# Shaping a nanobody against a thioredoxin-like protein

The target is a thioredoxin-like fold domain-containing protein from Gammaproteobacteria.

Target sequence: MKKITVYGSGCAACHKLKKLVENLIKENNVTAEVQYSDNFAEMAKLGILSVPAIAIDGQVKSSGSIPKRDEILKWLI

Starting nanobody, numbered sequentially along the chain: QVQLAETGGGLVQPGGARTLSCAASESISRIFPIGWYRQAPGKPRELVAEITSRGRTTYGDSLKGRFTISRDNAANTVNLQMNNLAPEDTALYYCNAWMRRDDFFYAYWGQGTQVTVSS

Predicted starting complex, target first:
Amino acid sequence: MKKITVYGSGCAACHKLKKLVENLIKENNVTAEVQYSDNFAEMAKLGILSVPAIAIDGQVKSSGSIPKRDEILKWLI
Amino acid sequence: QVQLAETGGGLVQPGGARTLSCAASESISRIFPIGWYRQAPGKPRELVAEITSRGRTTYGDSLKGRFTISRDNAANTVNLQMNNLAPEDTALYYCNAWMRRDDFFYAYWGQGTQVTVSS
Repeated sequence: MKKITVYGSGCAACHKLKKLVENLIKENNVTAEVQYSDNFAEMAKLGILSVPAIAIDGQVKSSGSIPKRDEILKWLI
Repeated sequence: QVQLAETGGGLVQPGGARTLSCAASESISRIFPIGWYRQAPGKPRELVAEITSRGRTTYGDSLKGRFTISRDNAANTVNLQMNNLAPEDTALYYCNAWMRRDDFFYAYWGQGTQVTVSS
């Protein structure tokens, strides 16, 4: 089971990425745990310089953008 | 582009006190959050203190109540009062701020100010 963290701070793009991930998981029957974090100290530890950002199993896959659906699916499957 | 400038570092004797100041090029009322991190050689960067635009504060676990963060809206600075300093507090202290630009938030870091507590 993958652990997915969407980092954000209530921004419009941050909300959009969260919804996109949740929809992709549901639509593709992916077994994953999704959480949303606004913990800036955690972001600093991970070297995140912009949000929204997405990490999968503790590895940052993207920051400062909303990745395309195909990109996100590649990380989940 | 937010620019952050740290001042107040230097050599301090054990038990001493020091105030660090972070001056921002943008109004700190629009920066959310803003605060201080530190990094000692060979260690990961760790949170010291942060303060939100609404005035909420968060402190790192290892500080034992010796540090106080405050903001000065008139001076447009965020200050860190450090008391009862010990050799383990020796580190490069960085100012960090986040600012919204369009639909995204971006992090900005100062260059850091060295605090050295003599052993």

Every structure and binding outcome here comes from prediction, and nothing has been measured.

## CDR1 and the target's Phe40

The first mutant combines proline 33 to valine in CDR1 with arginine 100 to glutamine in CDR3, and it outperforms the starting design in silico. Val33 rests against the target's Phe40, as the proline did, while neither residue at position 100 holds a lasting contact. The binder's Phe32 now reaches target Ser9 and Phe40, and its Tyr37 gains a hydrogen bond to the Phe40 backbone.

Removing proline may let CDR1 settle differently, but the effects of the two substitutions cannot be separated. Both are kept, and this mutant becomes the parent, the design on which further substitutions are made.

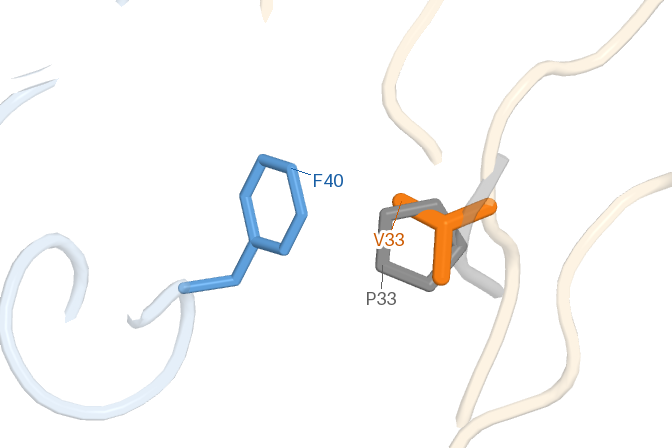
Proline 33 to valine beside target Phe40, with the old side chain in gray, the new one in orange and the target in blue. Only one of the repeated predictions is pictured each time, with dashes for its possible hydrogen bonds; some don't hold up in repeat predictions, and the text doesn't count them.

## CDR3 along the target's loops

With phenylalanine 104 to leucine, the design underperforms the parent by a wide margin. The ring lies against target Ala13, Pro52, Gly64 and Ser65, whereas leucine reaches only Pro52. Hydrophobic character alone seems insufficient to span this patch.

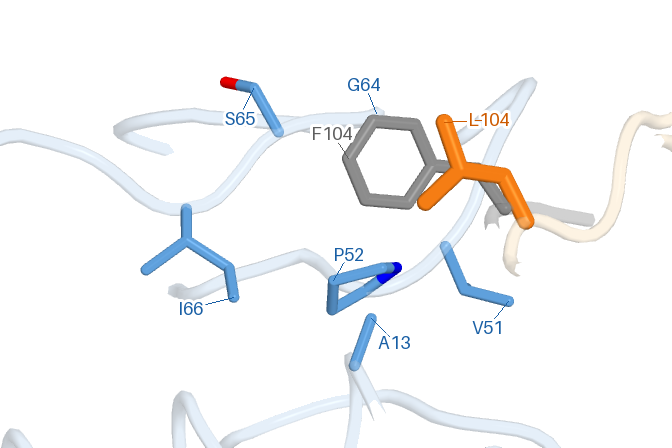
Phenylalanine 104 to leucine, with target Ala13, Pro52, Gly64 and Ser65.

Changing alanine 107 to methionine gives a mutant that badly underperforms in silico. Ala107 touches target Leu49, and their backbones share a hydrogen bond. The mutant cannot be placed reliably on the target, so crowding by the longer side chain is only a guess.

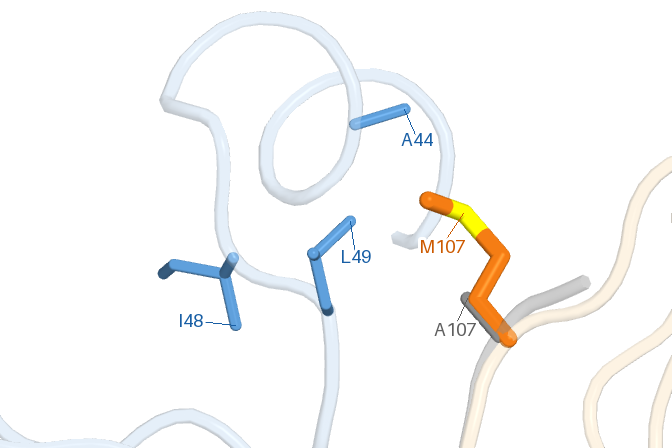
Alanine 107 to methionine near target Ala44, Ile48 and Leu49.

Tryptophan 98 to methionine also falls far below the parent. The broad indole covers target Phe40, Met43 and the loop from Ile48 to Val51. Without it, the prediction finds no trustworthy arrangement, plausibly because a thin, flexible chain cannot fill this largely nonpolar site.

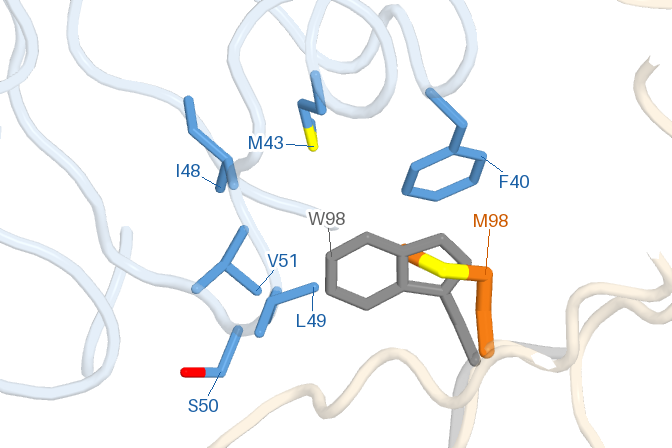
Tryptophan 98 to methionine, with target Phe40, Met43 and Ile48 through Val51.

The phenylalanine 105 to leucine mutant outperforms the parent in silico. Leucine gives up the ring's contacts with target Ser9 and Cys11 but keeps the packing and backbone hydrogen bond with Val51. The binder's Phe32 leaves target Ser9, while its Asp103 settles against target Ala12 and Ala13 and gains a backbone hydrogen bond to Ala13. A smaller side chain may let this part of CDR3 sit closer to that helix. Leu105 is carried forward.

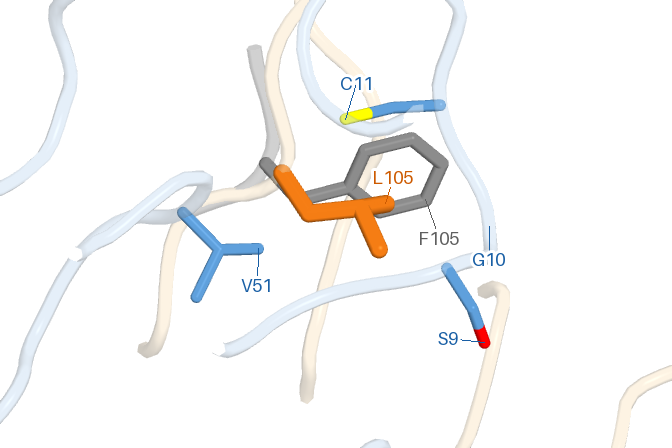
Phenylalanine 105 to leucine beside target Ser9, Gly10, Cys11 and Val51.

## Where CDR3 meets the framework

Alanine 107 to phenylalanine underperforms the new parent heavily. The ring adds a contact with target Ala44 and preserves the interactions with Leu49. However, the binder's Tyr37 loses its hydrogen bonds to the backbone of target Phe40 and Ala41, and its Trp98 parts from target Ile48. The added bulk appears to push neighboring parts of the interface apart.

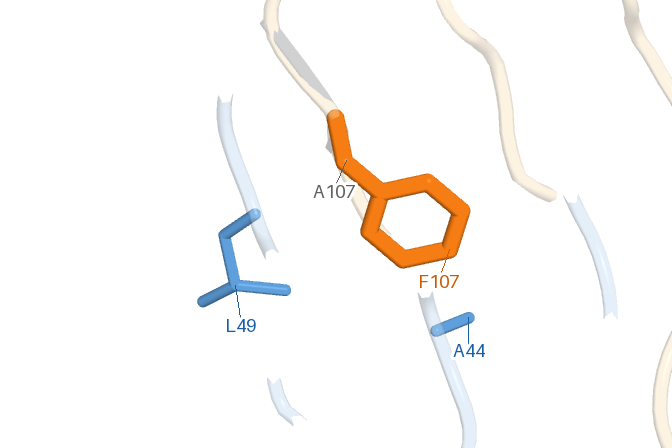
Alanine 107 to phenylalanine, with target Ala44 and Leu49.

Alanine 107 to methionine returns, now alongside Leu105, and underperforms in silico. This time the model shows methionine holding on to target Leu49 and reaching Ala44. The framework's Trp109 loses its own contact with that alanine, and Tyr37 loses its hydrogen bond to target Phe40. Again, a larger residue seems to gain surface at the framework's expense, and Ala107 stays.

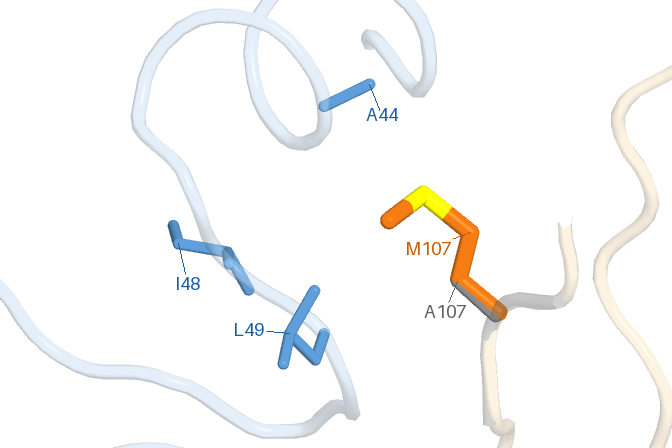
Alanine 107 to methionine, shown with target Ala44, Ile48 and Leu49.

## CDR3 around the target's Ala13 and Val51

Substituting phenylalanine 104 to proline leaves the design far behind the parent. The ring that bridges target Ala13, Pro52, Gly64 and Ser65 is gone, and no dependable model of the complex emerges. Proline is both smaller and more restrictive to the backbone, and either property could be responsible.

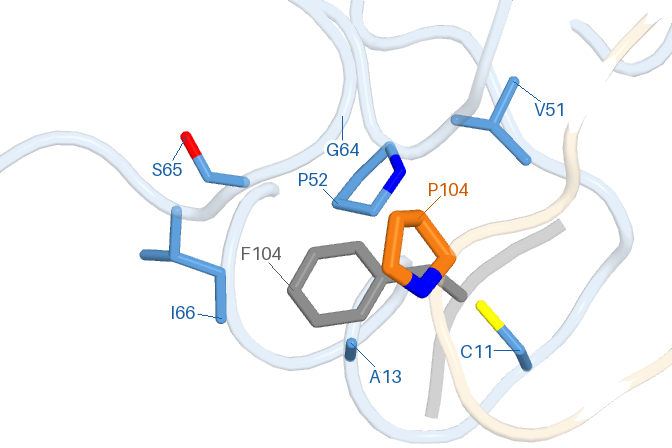
Phenylalanine 104 to proline among target Ala13, Pro52, Gly64 and Ser65.

The next mutant pairs aspartate 103 to tyrosine with tyrosine 106 to serine, and it strongly underperforms in silico. Asp103 nestles against target Ala12 and Ala13 with backbone hydrogen bonds, but Tyr103 only grazes Ala13. At position 106, packing against target Ser50 gives way to a hydrogen bond with it. New contacts from the binder's Phe32 to target Ser9 and its Phe104 to target Val51 evidently do not compensate. The cost could come from either substitution or both.

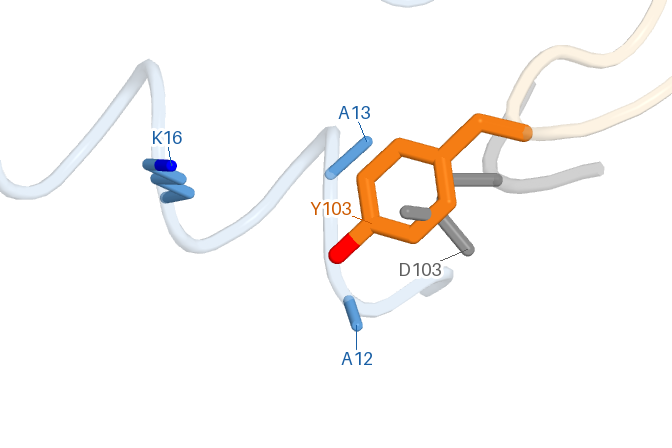
Aspartate 103 to tyrosine beside target Ala12, Ala13 and Lys16.

For tryptophan 98 to valine, the result is severe underperformance. Valine is probably too short to cover the surface from target Phe40 and Met43 across to Val51, and the binder's placement becomes uncertain. Together with the methionine result, this suggests that the site needs tryptophan's size and flat shape.

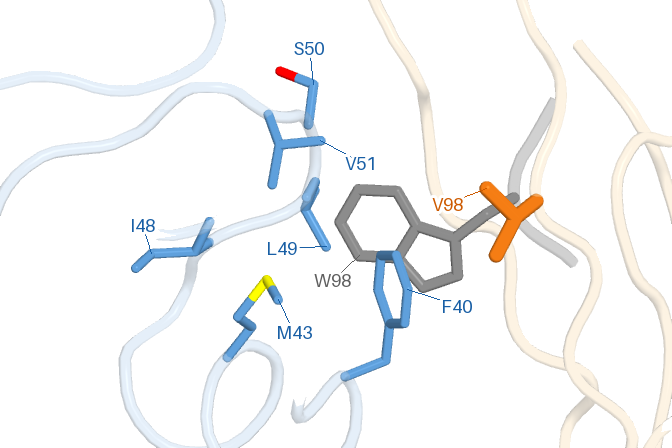
Tryptophan 98 to valine, with target Phe40, Met43 and Ile48 through Val51.

Leucine 105 to isoleucine underperforms the parent. Isoleucine keeps the interactions with target Val51 and adds Cys11, yet the binder's Trp98 loses touch with Val51, and its Tyr37 loses the hydrogen bonds to target Phe40 and Ala41. The two side chains are the same size, so branching next to the backbone may be what shifts the fit.

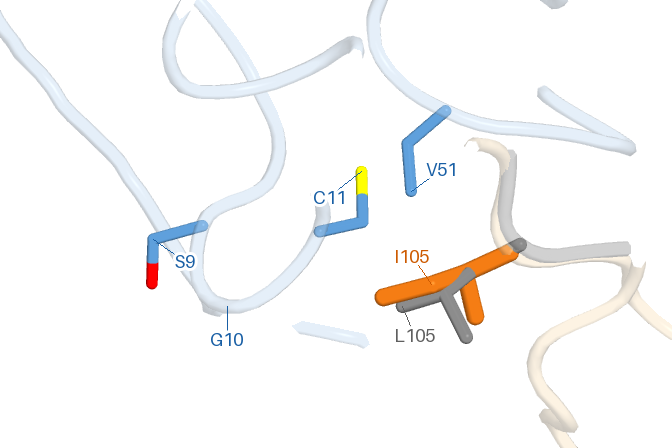
Leucine 105 to isoleucine near target Ser9, Gly10, Cys11 and Val51.

A mutant carrying aspartate 103 to valine underperforms in silico. Valine still touches target Ala13, but it loses Ala12 and the backbone hydrogen bonds. As in the tyrosine-containing double mutant, the binder's Phe32 picks up target Ser9 and its Phe104 picks up target Val51. Although the lost bonds belong to the main chain, aspartate may favor the loop shape that allows them.

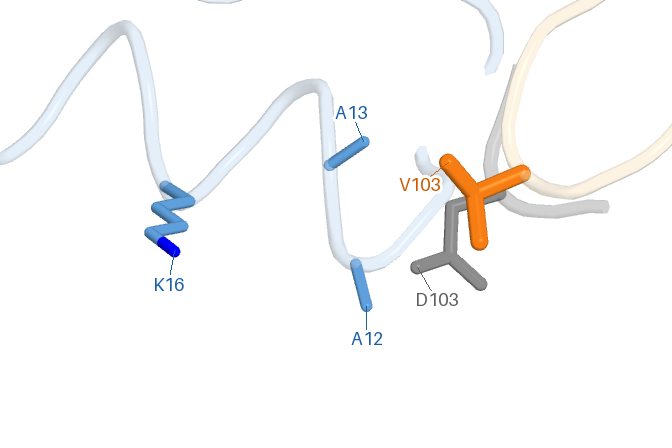
Aspartate 103 to valine, with target Ala12, Ala13 and Lys16.

After the substitution of phenylalanine 104 to alanine, the design greatly underperforms the parent. Of the target patch under the ring, only Gly64 remains in contact. The binder's neighboring Asp103 also comes away from target Ala12 and Ala13, which suggests that the ring helps position the loop as well as covering surface.

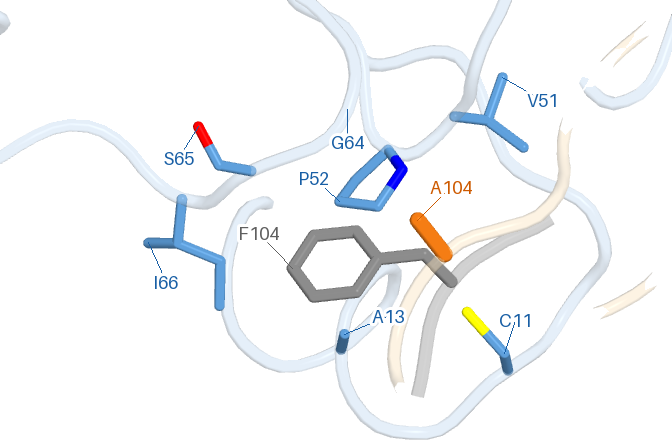
Phenylalanine 104 to alanine near target Ala13, Pro52, Gly64 and Ser65.

Leucine 105 to proline underperforms by a large margin in silico. Locally, proline retains the packing and a backbone hydrogen bond with target Val51, touches Cys11 and adds a hydrogen bond to Ser50. The losses lie elsewhere: the binder's Trp98 leaves target Ile48, and its Asp103 loses the contact with target Ala12 and the hydrogen bond to Ala13. A stiffer backbone may keep these residues from seating together.

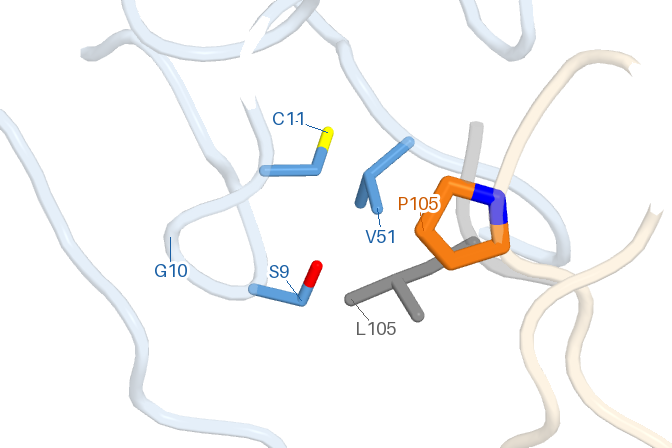
Leucine 105 to proline beside target Ser9, Gly10, Cys11 and Val51.

With leucine 105 to tyrosine, the mutant underperforms the parent. Tyrosine holds on to target Val51 and reaches Ser9 and Cys11, much as the original phenylalanine did. The binder's Phe32 returns to target Ser9, and its Asp103 withdraws from target Ala12 and Ala13. This reversal supports the idea that a ring at position 105 costs the loop a more useful fit nearby. Leu105 remains.

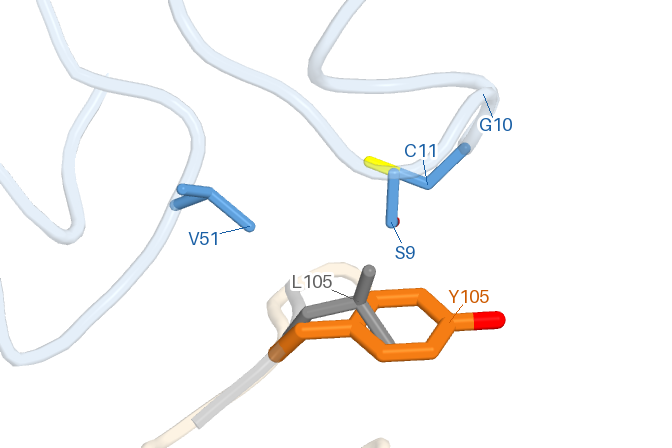
Leucine 105 to tyrosine, with target Ser9, Gly10, Cys11 and Val51.

## Hydrophobic side chains in CDR1 and CDR3

Isoleucine 31 to leucine, in CDR1, outperforms the parent in silico and is kept. Neither side chain touches the target consistently, but the adjacent Phe32 regains its contact with target Ser9. An indirect effect on loop shape is possible, though the contacts do not fully explain the gain, since several underperforming mutants share that contact.

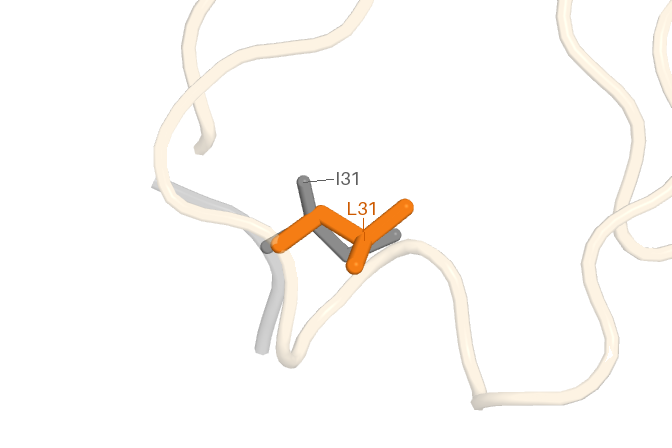
Isoleucine 31 to leucine, with no target residue near enough to draw.

Phenylalanine 104 to isoleucine, in CDR3, underperforms this parent. Isoleucine reaches target Pro52 and Gly64 but misses Ala13 and Ser65, and the binder's Asp103 again loses its hold on target Ala12 and Ala13. Like leucine, it seems unable to match the breadth of the ring, so Phe104 stays.

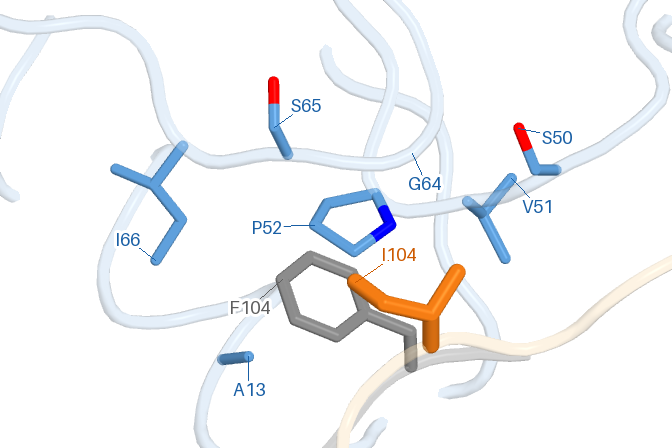
Phenylalanine 104 to isoleucine among target Ala13, Pro52, Gly64 and Ser65.

## The whole interface

The best design carries isoleucine 31 to leucine, proline 33 to valine, arginine 100 to glutamine and phenylalanine 105 to leucine. It far outperforms the starting nanobody in silico, and its interface is predicted with confidence.

Final sequence: QVQLAETGGGLVQPGGARTLSCAASESISRLFVIGWYRQAPGKPRELVAEITSRGRTTYGDSLKGRFTISRDNAANTVNLQMNNLAPEDTALYYCNAWMQRDDFLYAYWGQGTQVTVSS

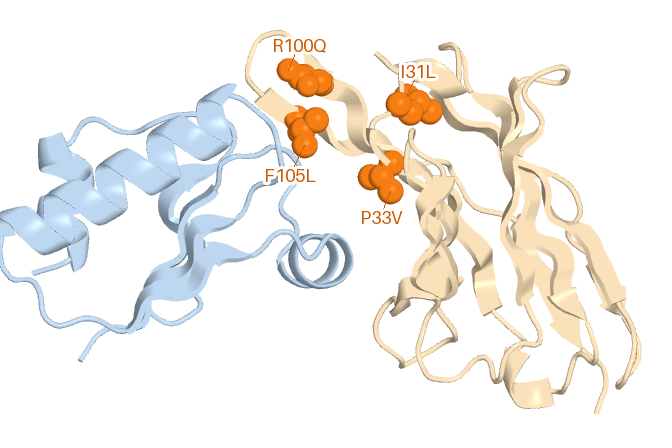
The final complex, with the target in pale blue, the binder in pale orange and the side chains that differ from the start as orange spheres.

The predictions favor a binder with two large aromatic anchors in CDR3. Trp98 covers target Phe40, Met43 and Ile48 through Val51, while Phe104 spans target Ala13, Pro52, Gly64 and Ser65. Every smaller replacement tried at either position underperforms.

Around those anchors, the models favor side chains that let the backbones meet. Leucine suits binder position 105 against target Val51, and a small alanine suits position 107 against target Leu49, with Tyr106 between them resting on target Ser50. Aspartate suits position 103, where the final model shows a backbone hydrogen bond to target Ala13 and a salt bridge to target Lys16. The target helix bearing Phe40, Ala41 and Ala44 is covered by the binder's aromatic and aliphatic Phe32, Val33, Tyr37, Leu47 and Trp109, with Tyr37 also hydrogen bonding to its backbone.

The predictions disfavor bulk at binder position 107, valine at 103, proline at 104 or 105, and aromatic rings or isoleucine at 105. An extra local contact tends to be a poor trade when it costs the hydrogen bonds made by the binder's Tyr37 or Asp103.